The binder covers a patch of a DUF3574 domain-containing protein from Alphaproteobacteria where two helical stretches meet the loops beside them. It is a largely polar surface, with arginines and acidic residues interspersed with a few nonpolar side chains.

Target sequence: MRTLGALAVLLALSACATVEGGAACAPGSQAGTTAELYFGRNIGDRPGVTDAEWRAFLDEEVTPRFPDGLTVIDAAGQWRSRESGSIQREASKVLVIVLPGGADDRAHLDAVREAYRRRFRQEAVMLVQRPACIAF

Starting design, a 94-residue minibinder: MKFKKLAEIEEEIGDIKINKWLYEDDEGLLEIIVKFEPLKGGEPPVRNRALEDENGNWEYFIPKGVLGLSPEEDKKIMIKIFKDALKELEEKIQ

The two are predicted to dock like this:
């Protein structure tokens, strides 16, 4: 005579946790990105970038690409020269932009950096981008 | 990037001081700077740049209203000023 076998038990899947990026912004704020661009004003041993030249650069190259606004901060850079061992100092400008969030944002940032590099024969323009919660 | 100053000229014409500089970068490309400084009145100095590219062409950075004419006329005159300045500056090189 036949005997009945035991019933198999189904296993539950454990995939209960989902990793979410970043915290949500508080009510009244929106997630976005800020960009900071660091512009040195020295040009080797020749006369550096003047305030008038800086303003022309903003008007001609920056505002057309970022018409919604920008903030400029006067700053000073400092480092130790690897060649001389001495401390070097450079007046600078920091450009702060709340990015509009379009597909062209990075291309516009790179175009601004290249325009400054070419106009003033600079080696590099540092870009720092950060996520942020933004309110107006 | 390092720059080598090849020559400079300082002159006065009427009430305007004019400075001209010739620089060479690490790649051998030239830059000309021409500065106009009014000696009377409160107007700020105006600085103009001409940059040589690898093909021997020049790119010009000329502030708006530098000569007080139309943008086209200012540019045409400034290009001539840059060409004359280059000739003068090259003659100064030892």
């Amino acid at each position: 005579m036949r005997t009945l076998g035991a019933l198999a038990v189904l296993l539950a899947l454990s995939a209960c946790a989902t990793v979410e990026g970043g915290a949500a912004c508080a009510p009244g704020s929106q997630a976005g990105t800020t960009a900071e661009l660091y512009f040195g004003r020295n040009i080797g041993d020749r006369p550096g970038v003047t305030d008038a030249e800086w303003r022309a650069f903003l008007d001609e190259e920056v505002t057309p690409r970022f018409p919604d606004g920008l903030t400029v901060i006067d700053a000073a850079g400092q480092w130790r020269s690897r060649e001389s061992g001495s401390i070097q100092r450079e007046a600078s400008k920091v450009l702060v932009i709340v990015l509009p969030g379009g597909a062209d944002d990075r291309a516009h940032l790179d175009a601004v950096r290249e325009a400054y590099r070419r106009r003033f024969r600079q080696e590099a323009v540092m870009l720092v981008q950060r996520p942020a919660c933004i309110a107006f | 990037m390092k720059f080598k100053k090849l020559a400079e000229i300082e002159e006065e014409i009427g009430d305007i001081k004019i400075n001209k500089w010739l620089y060479e970068d690490d790649e051998g490309l030239l830059e000309i700077i021409v500065k106009f400084e009014p000696l009377k009145g409160g107007e700020p100095p105006v600085r103009n740049r001409a940059l040589e590219d690898e093909n021997g062409n020049w790119e010009y950075f000329i502030p708006k209203g530098v000569l007080g004419l139309s943008p086209e006329e200012d540019k045409k005159i400034m290009i001539k000023i840059f060409k004359d300045a280059l000739k003068e500056l090259e003659e100064k090189i030892q």

However plausible they look, the structures and binding effects described here are computed, not measured. Each variant is made from the reference, the best design so far, and compared with it. The first reference is the starting design, which has no reliable predicted placement on the target.

## Variant 1: K2R, Y23Q, L30Q

Together, K2R, Y23Q and L30Q are predicted to impair binding. They keep a positive charge in the binder's opening loop and put glutamines on strands 2 and 3. Neither design docks convincingly, so contacts cannot explain the loss, and the edits are dropped.

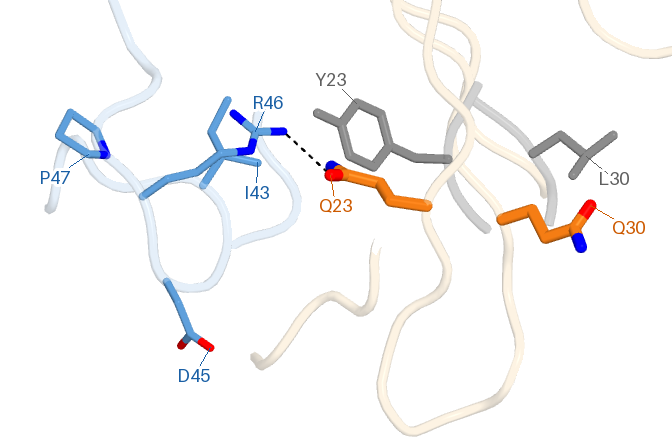
Y23Q and L30Q are shown with target I43, D45, R46 and P47, with old side chains in gray, new ones in orange and target residues in blue. Throughout, dashed lines are the polar contacts of just the one model drawn; only those that persist from model to model count as bonds in the text.

## Variant 2: F61N

Computed binding goes down with F61N. A small polar amide replaces an aromatic ring on strand 5, but the binder's placement is uncertain both before and after. The reference keeps F61.

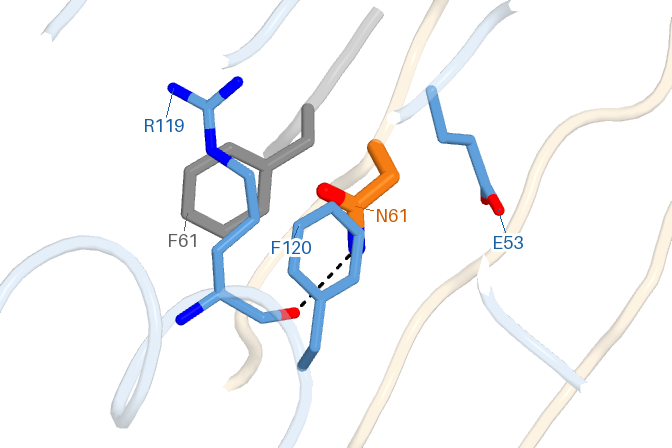
F61N is shown with target E53, R119 and F120.

## Variant 3: E59R

E59R is expected to hurt and is not kept. It reverses a charge on strand 5, which might be unwelcome near an arginine-rich surface, though there is no dependable pose to support that reading.

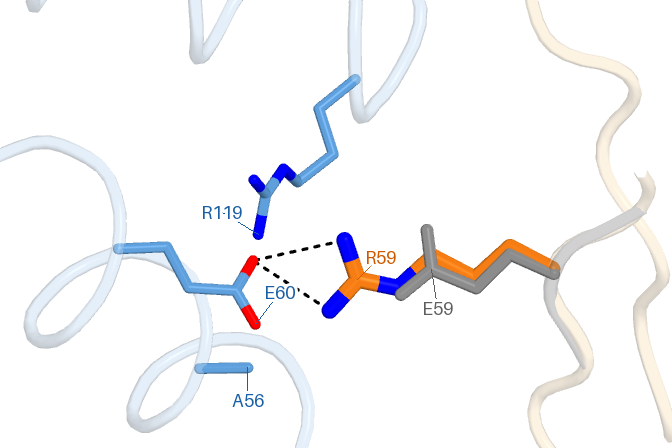
E59R is shown with target A56, E60 and R119, with the old binder laid onto the new pose.

## Variant 4: Y23F, L29F, E59K

The combination of Y23F, L29F and E59K is predicted to impair binding. Strand 2 loses a hydroxyl, strand 3 gains a ring, and binder position 59 again turns positive. The result fits a dislike of positive charge there, but three edits and unresolved docking leave the cause open. The reference stands.

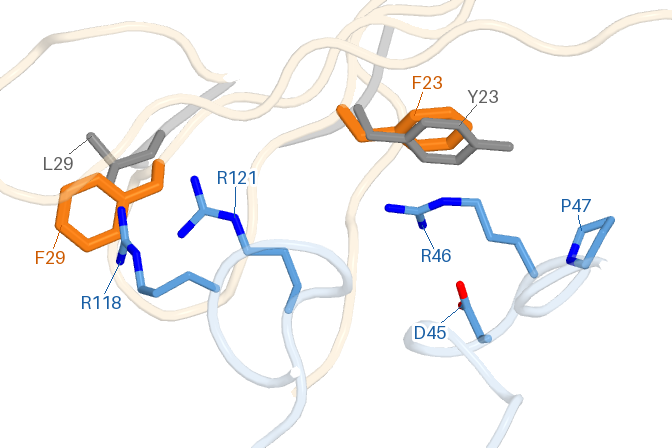
Y23F and L29F are shown with target D45, R46, P47, R118 and R121.

## Variant 5: F3Y, L30Y, L51I

With F3Y, L30Y and L51I, computed binding stays about level. Tyrosines enter strands 1 and 3, and a strand 4 leucine becomes its isomer. The binder still finds no clear seat on the target, and the edits are not carried forward.

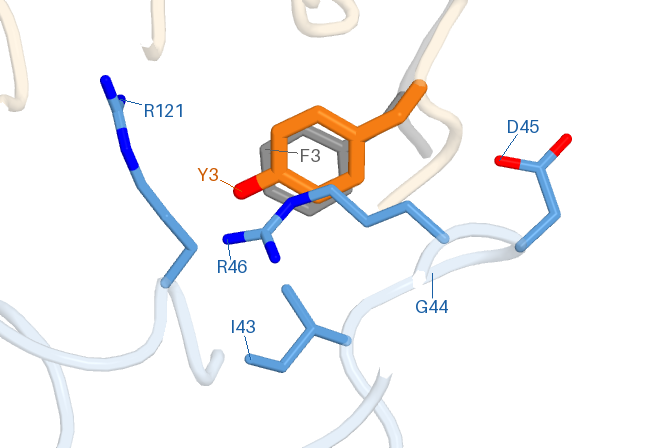
F3Y is shown with target I43, G44, D45, R46 and R121.

## Variant 6: L29K, R49Q

L29K and R49Q are expected to hurt as a pair. One adds a positive charge to strand 3 and the other removes one from strand 4. No trustworthy contacts separate their effects, and both are discarded.

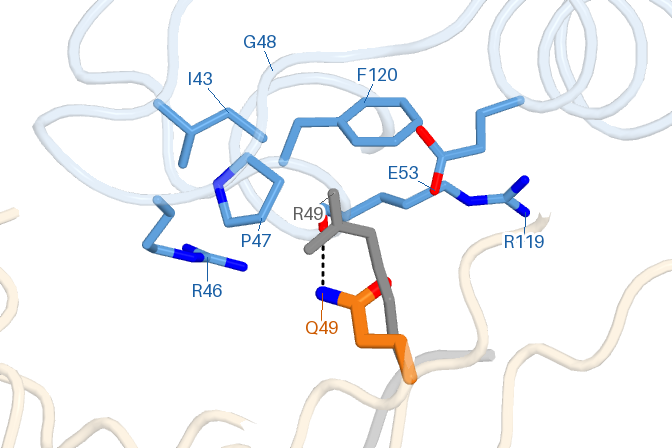
R49Q is shown with target R46, P47, G48, E53 and F120.

## Variant 7: K2F, E31Q

Computed binding falls with K2F and E31Q. Each removes a charge, from the opening loop and strand 3 respectively. The pose remains too uncertain to give a reason, and the starting design stays the reference.

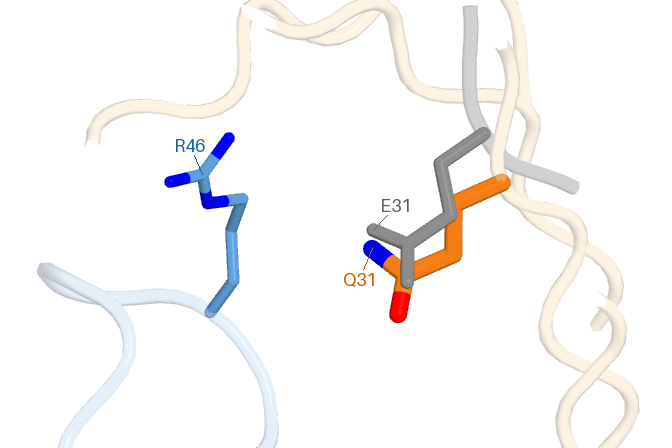
E31Q is shown with target R46.

## Variant 8: R47M

R47M is predicted to improve binding, and this variant becomes the reference. The binder now has a well-defined pose, in which M47 on strand 4 rests against target P47, T50 and E53. A neutral, flexible side chain may fit here more easily than a long, charged arginine, although the old contacts are unknown.

The pose also shows what other positions do. Binder R49 forms a salt bridge with target E53, binder E31 forms another with target R46, and binder L29 and L30 make backbone hydrogen bonds to target R121.

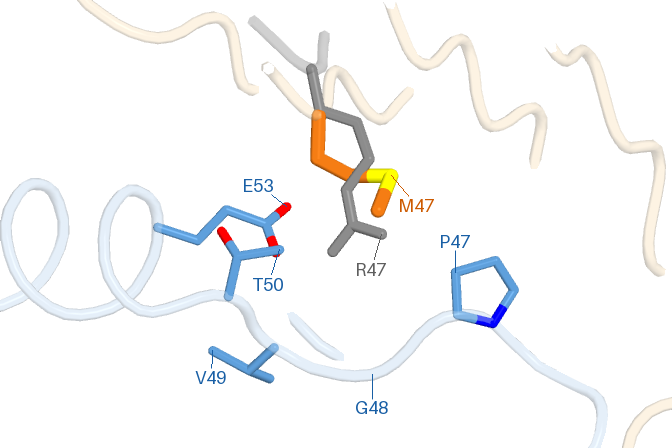
R47M is shown with target P47, G48, V49, T50 and E53.

## Variant 9: L29M, L30Y, R49W

L29M, L30Y and R49W send computed binding sharply down, and the defined pose is lost. In the reference, binder R49 pairs with target E53, hydrogen-bonds to the backbone of target P47 and G48, and leans on target F120, despite lying near the like charge of target R46.

Tryptophan cannot reproduce that charged network, which makes R49W a likely culprit. The two strand 3 edits could also disturb the backbone bonds to target R121, so the blame is not isolated. None is kept.

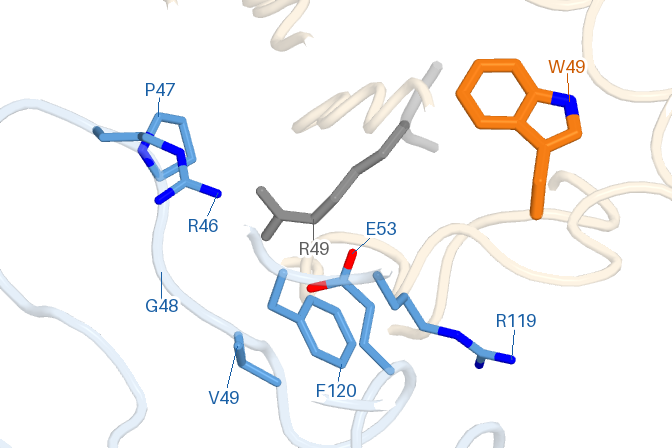
R49W is shown with target R46, P47, G48, E53 and F120, with the variant laid onto the earlier design's pose.

## Variant 10: R49V, L51Q

R49V with L51Q is expected to hurt badly, and the reference is unchanged. The binder again has no reliable placement. Valine has neither the reach nor the polar groups to engage target E53 and the loop backbone. Further along strand 4, glutamine replaces a leucine that lies against target R119 and R121. Either loss could contribute.

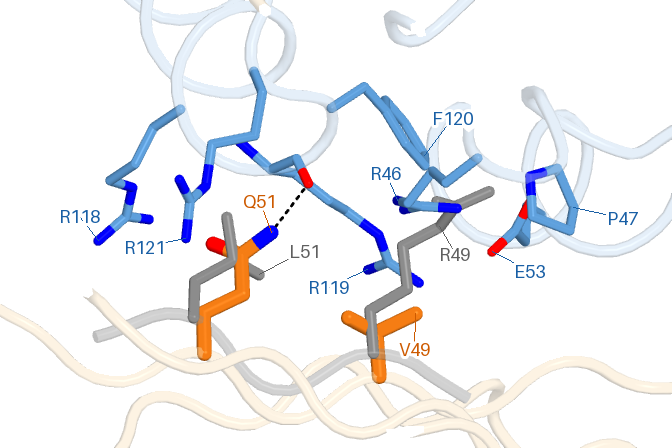
R49V and L51Q are shown with target R46, P47, E53, R119, F120 and R121.

## Variant 11: E31N

On its own, E31N is predicted to impair binding. Binder E31 on strand 3 forms a salt bridge with target R46, and with the shorter, neutral asparagine the docking becomes uncertain. This suggests that the charge pair helps hold the binder in place, in keeping with the decline in the variant containing E31Q. The glutamate stays.

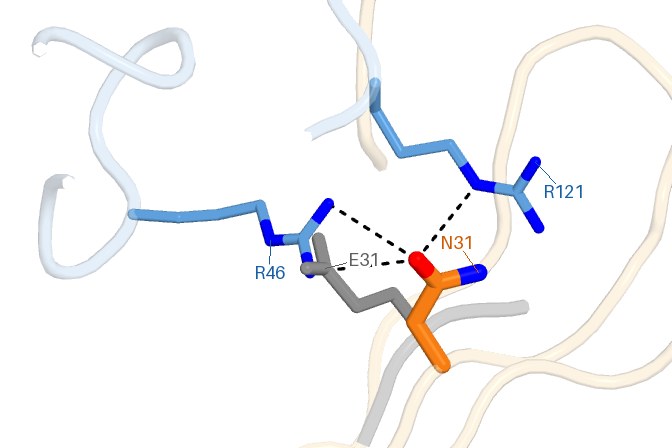
E31N is shown with target R46 and R121.

## Variant 12: F3D

Computed binding goes up with F3D, which is carried forward. The strand 1 phenylalanine lies against target R46 and R121. Aspartate gives up the R121 contact but stays against target R46, adding a salt bridge to it and a hydrogen bond to the backbone of target D45.

Elsewhere, binder R49 is no longer close to the like charge of target R46, and binder E59 stops resting on target R118. Better charge matching around target R46 plausibly explains the gain.

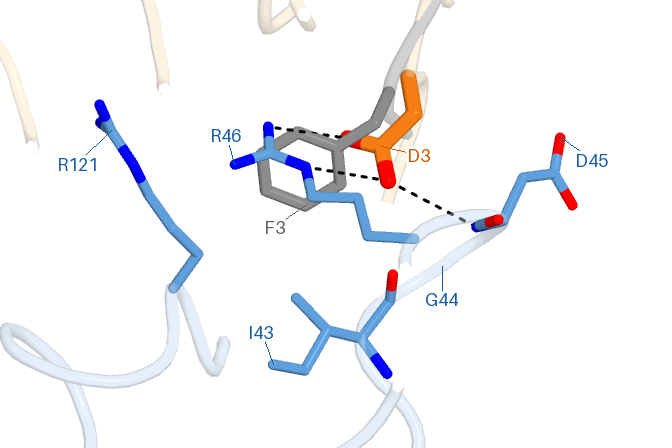
F3D is shown with target I43, G44, D45, R46 and R121.

## Variant 13: Y23D, R49A

Y23D and R49A are predicted to impair binding severely, leaving no credible pose. Binder Y23 on strand 2 covers target D45, R46 and P47 and hydrogen-bonds to the D45 backbone. Aspartate lacks that broad ring and could repel target D45. Alanine, meanwhile, cannot make binder R49's salt bridge or its hydrogen bonds to the target loop.

Both edits are dropped. Every replacement of binder R49 so far accompanies a loss, though always alongside another edit.

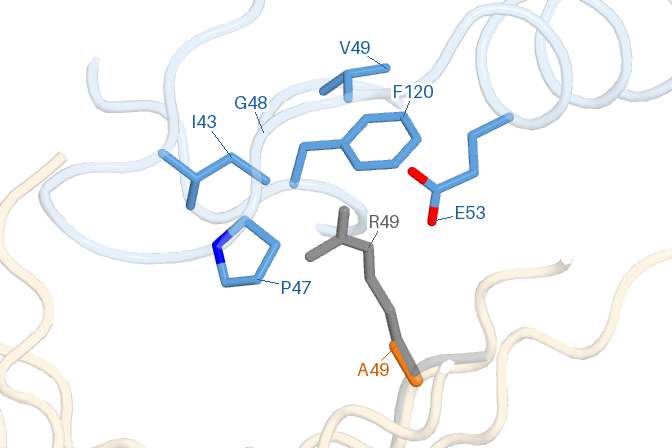
R49A is shown with target P47, G48, V49, E53 and F120, with the variant laid onto the earlier design's pose.

## Variant 14: D3Y, M47S, E52W

D3Y, M47S and E52W are together expected to help, and all three enter the reference. Binder Y3 gives up aspartate's salt bridge and its bond to target D45, but lies against target R46 and R121 and hydrogen-bonds to the R121 backbone. On strand 4, S47 trades methionine's packing against target P47 and T50 for a backbone hydrogen bond to T50, while still touching target E53. Binder W52 only grazes target R121, where E52 makes a backbone hydrogen bond.

Binder V46 and P63 now meet target A52, perhaps because the smaller serine lets this part of the binder approach. In exchange, binder Y23 loses its contacts with target D45, binder E31 loses its packing against target R46, and binder R49 is near that arginine again. No single edit can be credited with the net gain.

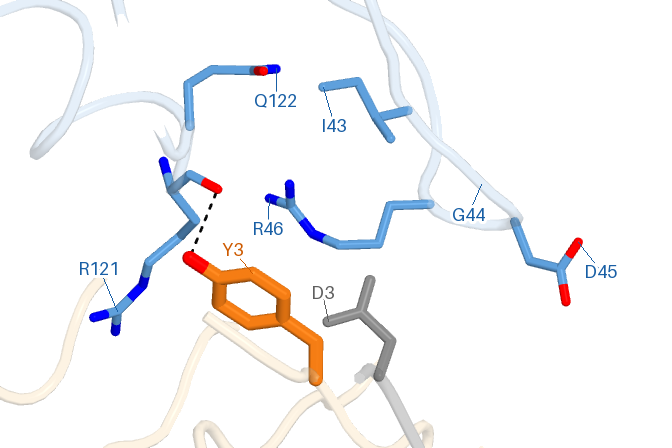
D3Y is shown with target I43, D45, R46, R121 and Q122.

## Variant 15: N48Y

Computed binding drops steeply with N48Y, which is not kept. Both asparagine and tyrosine at this strand 4 position only brush target E53, so their own contacts do not explain the drop. Next door, binder S47 loses its backbone bond to target T50 and its packing against target E53, forming other hydrogen bonds to both instead. Binder P63 also leaves target A52. The bulky ring may be shifting how the strand sits.

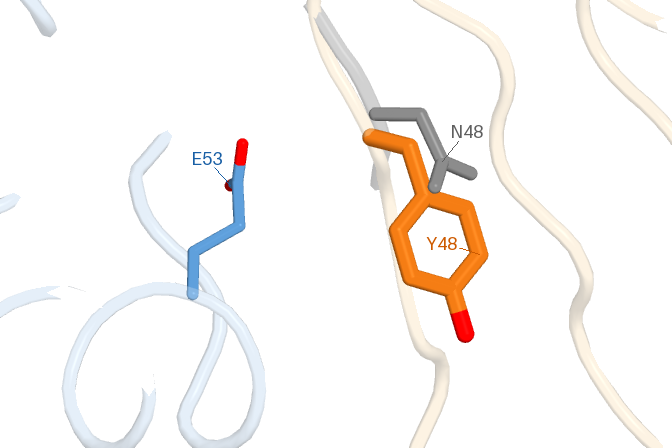
N48Y is shown with target E53.

## Variant 16: F61Y

F61Y is expected to make little difference. Either ring lies against target R119 from strand 5, and the added hydroxyl finds no new partner. Together with the decline for F61N, this suggests that the ring is what counts. The reference retains phenylalanine.

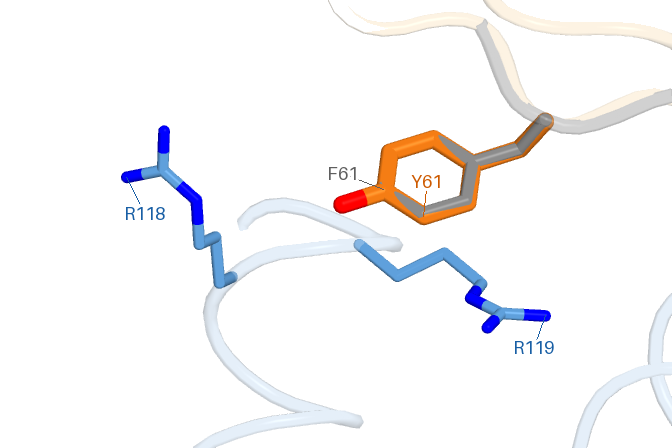
F61Y is shown with target R118 and R119.

## Variant 17: S47A, N48S

S47A and N48S are predicted to improve binding, and both are adopted. Binder A47 keeps the backbone hydrogen bond to target T50 and the contact with target E53, so the serine hydroxyl appears dispensable. Binder S48, like the asparagine, only skims target E53. The one new contact is elsewhere, between binder M1 and target E123. Smaller side chains may let strand 4 settle more comfortably, but the local contacts neither explain the gain nor assign it to one edit.

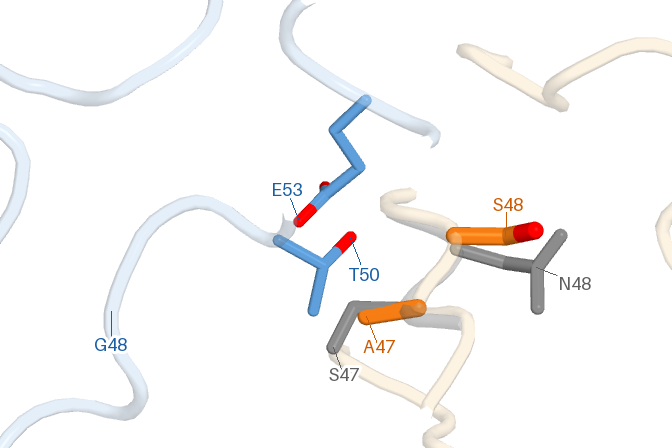
S47A and N48S are shown with target G48, T50 and E53.

## The resulting design

Variant 17 is the best design overall, differing from the start by F3Y, R47A, N48S and E52W. Its computed binding is far better than that of the starting design, and its interface is predicted with confidence.

Final sequence: MKYKKLAEIEEEIGDIKINKWLYEDDEGLLEIIVKFEPLKGGEPPVASRALWDENGNWEYFIPKGVLGLSPEEDKKIMIKIFKDALKELEEKIQ

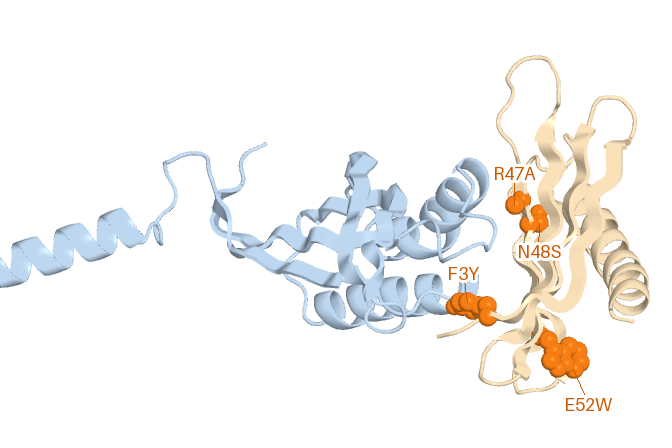
The whole final complex is shown with the target in pale blue, the binder in pale orange and the side chains that differ from the start as orange spheres.

## What this target wants

The predictions favor a sheet that lays one strand along the target from P47 to E53. On that strand they favor arginine at binder position 49, where it bonds to the backbone of target P47 and G48, pairs with E53 and touches F120. Binder position 47 does best in these designs as a small, neutral residue whose backbone bonds to target T50, with another small residue at position 48. Binder V46 and P63 add nonpolar contact with target A52.

Around that strand, the modelled interface meets the target's arginines with acids and nonpolar side chains. Binder E31, D25 and E59 pair with target R46, R121 and R118 respectively, while binder L51 and F61 lie against target R119. Binder Y23 covers target R46 and P47, helped at the proline by binder W21 and I33. Binder position 3 can use aspartate or tyrosine, each of which contacts target R46 and bonds to the target backbone. Backbone bonds from binder L30 to target R121 and from binder M1 to target E123 complete the interface. The roles of binder M1, W21, D25, I33, V46 and P63 rest on the structure alone, since no variant edits them.

On the binder, the predictions argue against arginine at position 47, a bulky ring at 48, loss of the acid at 31, a positive charge at 59 and loss of the ring at 61. They also disfavor replacing R49, losing Y23 or making position 51 polar, although that evidence comes only from combined edits.